User: The target is the ADP-ribose glycohydrolase OARD1: MAGSPNEDSEGSRITYVKGDLFACPQTDSLVHCISEDCRMGAGIAVLFKKKFGGVQELLNQQKKSGEVAVLKRDGRYIYYLITKKRASHKPTYENLRKSLEAMKSHCLKNGVTDLSMPRIGCGLDRLQWENVSAIIEEVFEATDIRITVYTL
The starting minibinder is: MTEEEREDIREPISWFKEVLEALRGSEDYLEIYPELKQKYLDIAEDAGVDTSEMKKVMARYGKALKKYNSKAIYLSFIDTLYAELSAIEAAL

Computed backbone of the complex, before any changes:
């Protein structure tokens, strides 16, 4: 009897965990979305700023929409997907996809195998998680990178 | 200010007004309030608007929402933000 081979590697790319993102394994790299101006004034971005600092370090990277800024902290990476020009602006799915591709490239070069993230682009940014998760699945399809999404 | 700079302020005002209208039906006032406050502040900063009085106004709304968790207070906050965004937009 044939098994279900397609489900294991592609269908299990994203795992959902109810809980505090910052309680993820210390070996997981972290992901969230910010603007080019690196203002982290609301939502989970405030917690990233408090835990990891580095606002000037991020500004010095001069990343544009569609790119990714990166901090290295405690032997792992903190990924800042740049999805909009200013904190007040609306992100786009196109910029999200581009920044996810840039993050994937960095992960592959640097041996990152596990990513933990919130429902990026949702909330007041108003991207729909159904669409965002589909993009994540597509971008990471040909990789062995495991993604955990933390909710509530 | 250049026309490109004006559009960088006008576009998020227009979108935030749409977000405010969509969120009138929300019941999660305490979770939403700080995000709405910050989005206003980001726009006002980009527009060069003095926010000192509006910060006081928003702080009073935040205290009242925390104390009463009232839809009427929340909707009044939404209306206040909408009016302030319209004032910024008109001055561009």
């Amino acid at each position: 009897m044939a098994g279900s081979p397609n489900e294991d590697s592609e269908g299990s790319r994203i795992t959902y965990v109810k809980g505090d993102l910052f309680a993820c394994p210390q070996t997981d790299s972290l992901v969230h979305c910010i603007s080019e101006d690196c203002r982290m004034g609301a939502g989970i971005a405030v917690l990233f700023k408090k835990k990891f600092g580095g606002v000037q370090e991020l500004l010095n990277q001069q990343k544009k929409s569609g790119e990714v800024a990166v901090l290295k902290r405690d032997g792992r990476y903190i990924y800042y997907l740049i999805t909009k020009k200013r904190a007040s602006h609306k992100p786009t799915y196109e910029n999200l996809r581009k920044s996810l591709e840039a993050m994937k490239s960095h992960c592959l070069k640097n041996g990152v195998t596990d990513l933990s993230m919130p429902r990026i682009g949702c909330g007041l940014d108003r991207l729909q998680w159904e669409n965002v998760s589909a993009i994540i699945e597509e971008v990471f399809e040909a990789t062995d990178i495991r993604i955990t999404v933390y909710t509530l | 200010m250049t026309e490109e700079e004006r559009e960088d302020i006008r576009e998020p005002i227009s979108w935030f007004k749409e977000v405010l209208e969509a969120l009138r039906g929300s019941e999660d006032y305490l979770e939403i309030y700080p995000e709405l406050k910050q989005k206003y502040l980001d726009i006002a900063e980009d527009a060069g608007v003095d926010t000192s009085e509006m910060k006081k106004v928003m702080a009073r709304y935040g205290k009242a929402l925390k104390k009463y968790n009232s839809k009427a207070i929340y909707l009044s906050f939404i209306d206040t933000l909408y009016a302030e965004l319209s004032a910024i937009e008109a001055a561009l």
Where do they meet?

Reply: Binder helices 1 and 2 face target loops comprising Arg39 and Gly41 to Gly43, Lys84 to Lys90, and Leu124 to Arg126. All structures and binding effects here are computed, not measured. Each design is compared with the parent, the best so far.

User: With the replacements P12A, L36I and K39Q, does the binder bind more tightly?

Reply: No; predicted binding is weaker. Ala12 on helix 1 loses target His89, while on helix 2, Ile36 and Gln39 largely give up target Leu124. No single replacement can be blamed.

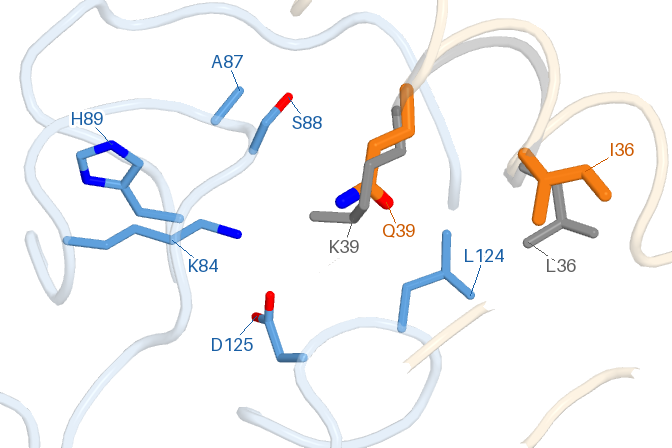
K39Q and L36I near target Ser88 and Leu124, with old side chains gray, new ones orange and target residues blue. Each close-up shows one of several predicted models, with close polar atoms joined by dashes; only those that persist from model to model count as bonds in the text.

User: Would L23W, on helix 1, make the binder better?

Reply: Probably not; it looks worse. Tryptophan rests against target Leu124, which leucine only grazes, but binder Lys39 loses that contact, suggesting crowding.

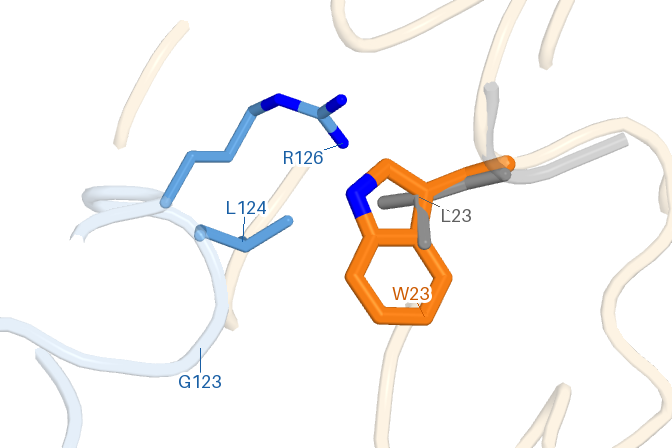
L23W beside target Leu124 and Arg126.

User: Is binding worse or better with D42P, E45D and D46N, on helix 2?

Reply: Far worse in the prediction, with no reliable placement. The original acids all form salt bridges with target Arg39, and Asp46 also with Arg86. Lost charge, shorter reach and a helix-distorting proline could each contribute.

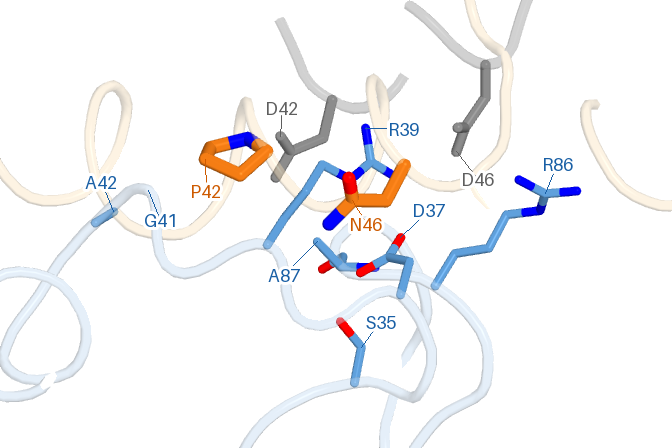
D42P and D46N, overlaid on the parent's pose, near target Arg39 and Arg86.

User: Does the P12Y design bind more tightly?

Reply: No; binding is predicted to be far weaker, and the pose becomes uncertain. Proline fits against target Ser88 and His89, where tyrosine is probably too large.

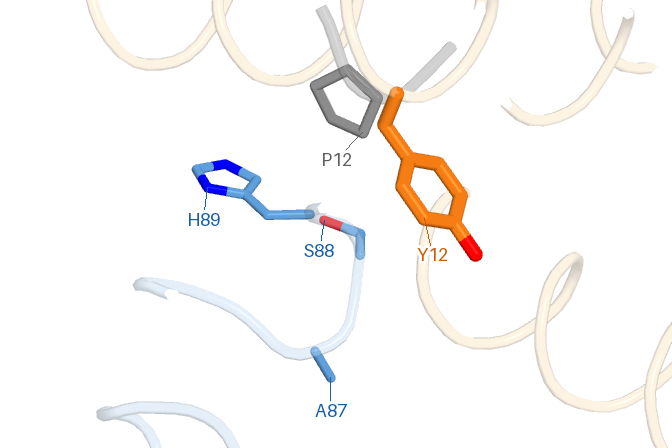
P12Y beside target Ser88 and His89.

User: Would P12A alone improve the binder?

Reply: Probably, yes. Alanine keeps target Ser88 but leaves His89. Despite some helix 2 losses, binder Glu4 and Asp8 gain salt bridges to target Lys85 and Arg86, respectively. A small, helix-friendly residue may seat helix 1 better, which points to L36I, K39Q or both in the earlier setback. This becomes the parent.

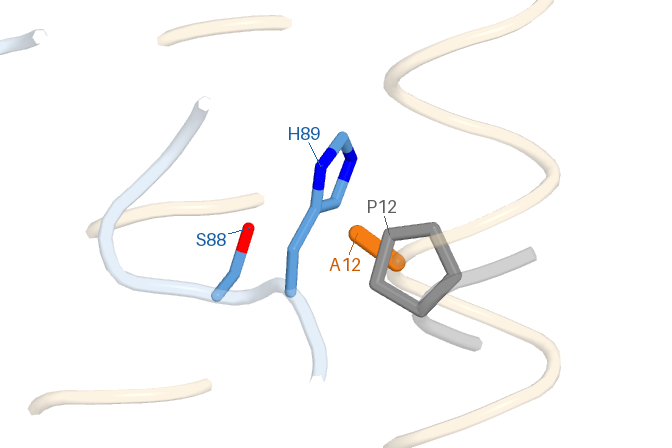
P12A beside target Ser88 and His89.

User: Is binding worse or better with Q38D, on helix 2?

Reply: Far worse, as modelled, without a dependable pose. Glutamine lies against target Gly41 and Ala42; a shorter, charged side chain may cover them poorly.

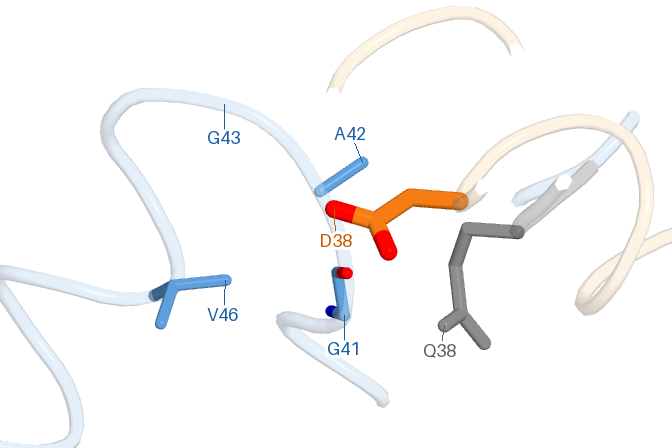
Q38D near target Gly41 and Ala42.

User: Does K39R tighten binding?

Reply: Yes, predicted binding is tighter. Like lysine, arginine sits near target Lys84, a like charge, but it also reaches Leu124 and forms a salt bridge with Asp125, which plausibly explains the gain. K39R joins the parent.

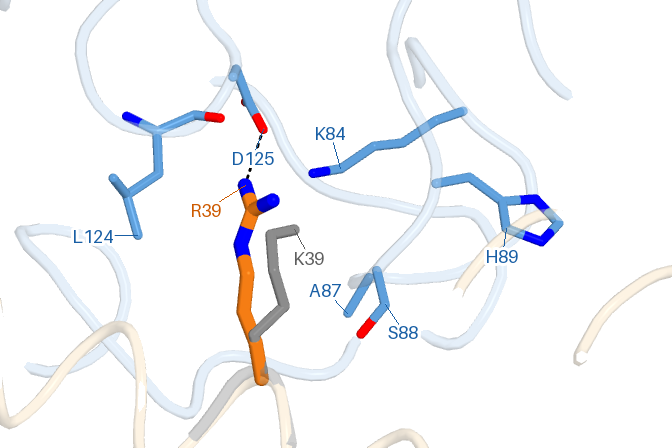
K39R among target Lys84, Leu124 and Asp125.

User: Would W15H, on helix 1, help?

Reply: Probably not; it looks far worse. Tryptophan contacts target His89, Lys90 and Arg126. Histidine hydrogen-bonds to the target's Leu124 backbone but loses His89, suggesting that a greasier ring matters more.

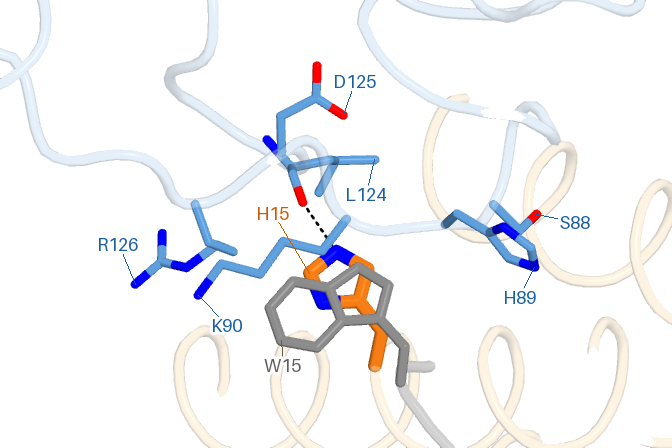
W15H among target His89, Lys90, Leu124 and Arg126.

User: Is binding worse or better with W15F, V19I and S76A?

Reply: Better, by prediction. Phe15 keeps tryptophan's partners and adds target Asp125. A helical turn away, Ile19 settles against target Leu124 and Arg126, which valine only brushes. Binder Arg39 trades target Leu124 for a hydrogen bond to the Ser88 backbone. Position 76, on helix 4, makes no lasting target contact. Credit cannot be divided, and all three enter the parent.

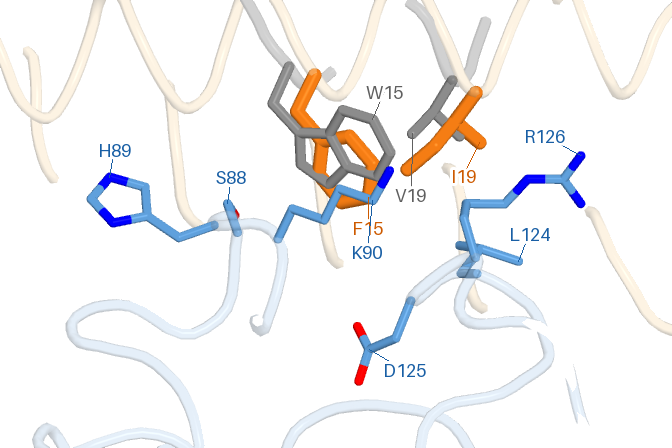
W15F and V19I near target His89, Leu124 and Arg126.

User: Does E35Y, on helix 2, bind more tightly?

Reply: No; modelled binding is far weaker. Tyrosine keeps target Ala42 and Leu124 and adds Gly43, but binder Arg39 loses its packing against target Ser88. The bulky ring may shift the helix.

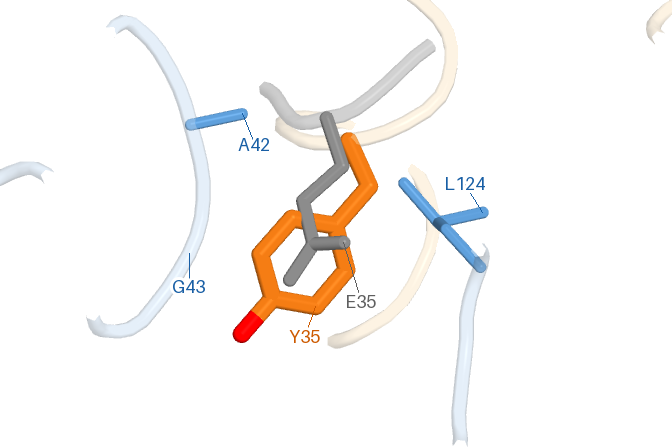
E35Y near target Ala42, Gly43 and Leu124.

User: Would Q38D improve the present parent?

Reply: Probably not; it again looks far worse. Aspartate keeps target Ala42 but loses Gly41, and a new hydrogen bond from binder Asp42 to target Ser88 apparently cannot compensate.

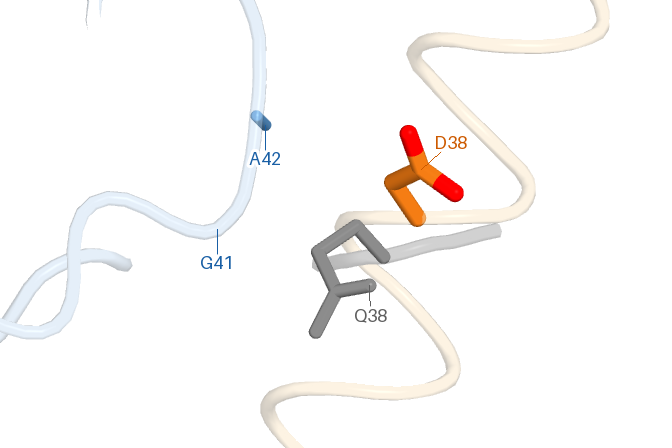
Q38D beside target Gly41 and Ala42.

User: Is binding worse or better with E35Q?

Reply: Neither; it is predicted to be about the same. The similarly sized glutamine loses target Ala42 but keeps Leu124, so the charge seems dispensable. The parent stays.

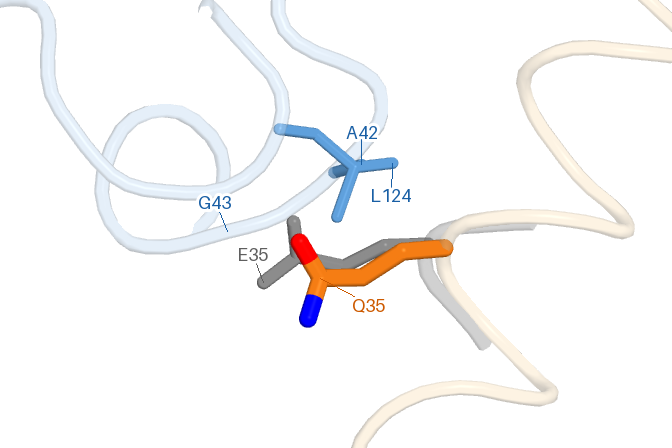
E35Q near target Ala42 and Leu124.

User: Do Q38D, D42A and L75N together tighten binding?

Reply: No, predicted binding is essentially unchanged, so the parent stays. Asp38 now contacts target Gly41 and Ala42 and forms a salt bridge with target Arg39, while binder positions 42 and 46 lose theirs to that arginine. Perhaps removing the neighboring acid makes Asp38 tolerable, though L75N, on helix 4 with no steady target contact, is not separated out.

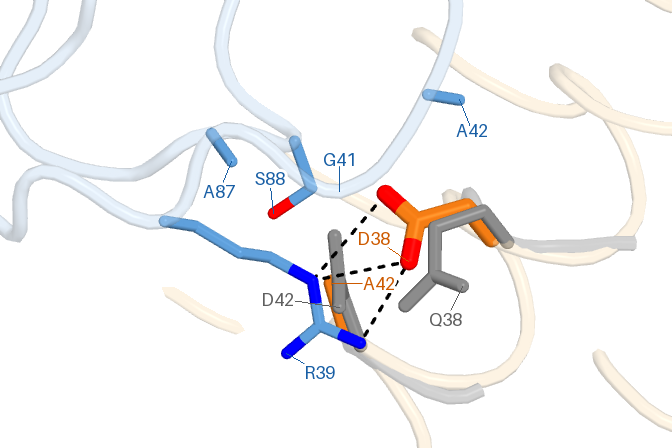
Q38D and D42A near target Arg39, Gly41 and Ala42.

User: Would D8E, on helix 1, make the binder better?

Reply: Probably not; it looks worse. Glutamate keeps the salt bridges to target Lys85 and Arg86 but no longer nestles against them, and binder Glu11 loses target His89. The shorter acid seems to fit more closely.

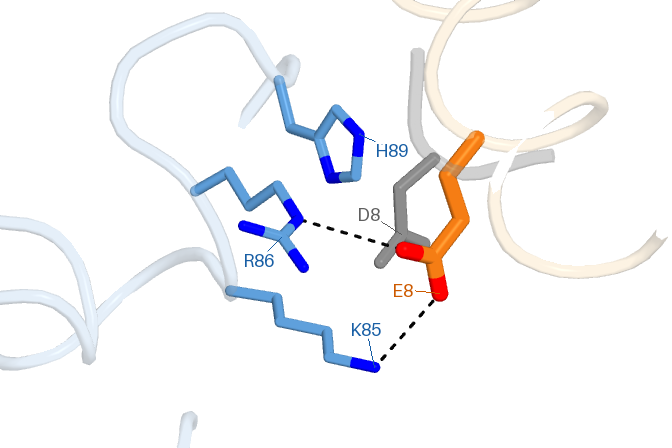
D8E among target Lys85, Arg86 and His89.

User: Is binding worse or better with E5L, R39Y and D42A?

Reply: Worse, as computed. Position 5, on helix 1, only skims target Arg86 either way. Tyr39 gains target Leu124 but replaces the salt bridge to Asp125 with a hydrogen bond, and binder Ala42 cannot pair with target Arg39. The lost charge pairs may be responsible, though neither is isolated.

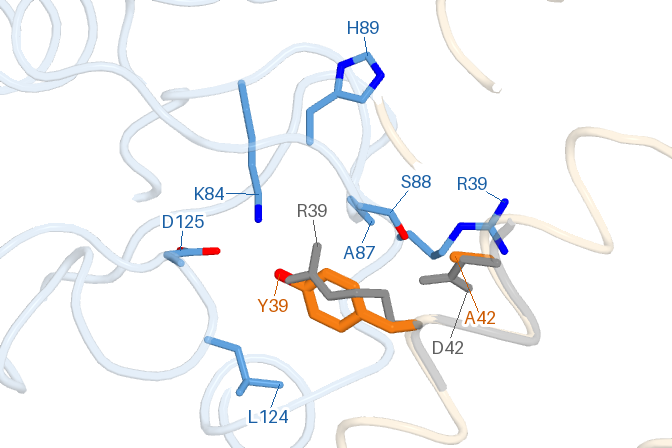
R39Y and D42A near target Arg39, Ser88 and Asp125.

User: Which design is best overall?

Reply: The one carrying P12A, W15F, V19I, K39R and S76A, with a confidently modelled interface and far better predicted binding than the start: MTEEEREDIREAISFFKEILEALRGSEDYLEIYPELKQRYLDIAEDAGVDTSEMKKVMARYGKALKKYNSKAIYLAFIDTLYAELSAIEAAL

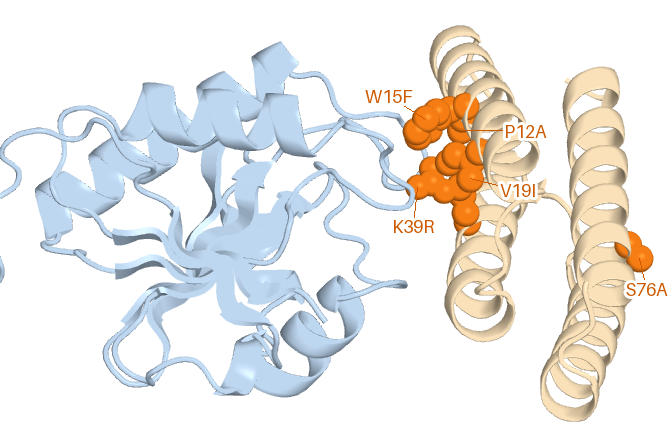
The final complex, with the target pale blue, the binder pale orange and changed side chains as orange spheres.

User: What does this target want from a binder?

Reply: The predictions favor acids facing its basic loops: binder Glu4 and the short Asp8 at target Lys85 and Arg86, and binder Asp42, Glu45 and Asp46 around target Arg39. Target Asp125 is best met by arginine at binder position 39.

They also favor a small residue at binder position 12 against target Ser88, and a hydrophobic ring at 15, with isoleucine at 19, across the target's His89, Lys90, Leu124 and Arg126. Binder Gln38 suits target Gly41 and Ala42, while binder position 35 accepts glutamate or glutamine.

They disfavor bulky aromatics at binder positions 12, 23 and 35, histidine at 15, aspartate at 38 while Asp42 remains, and disrupting helix 2's acidic cluster all at once.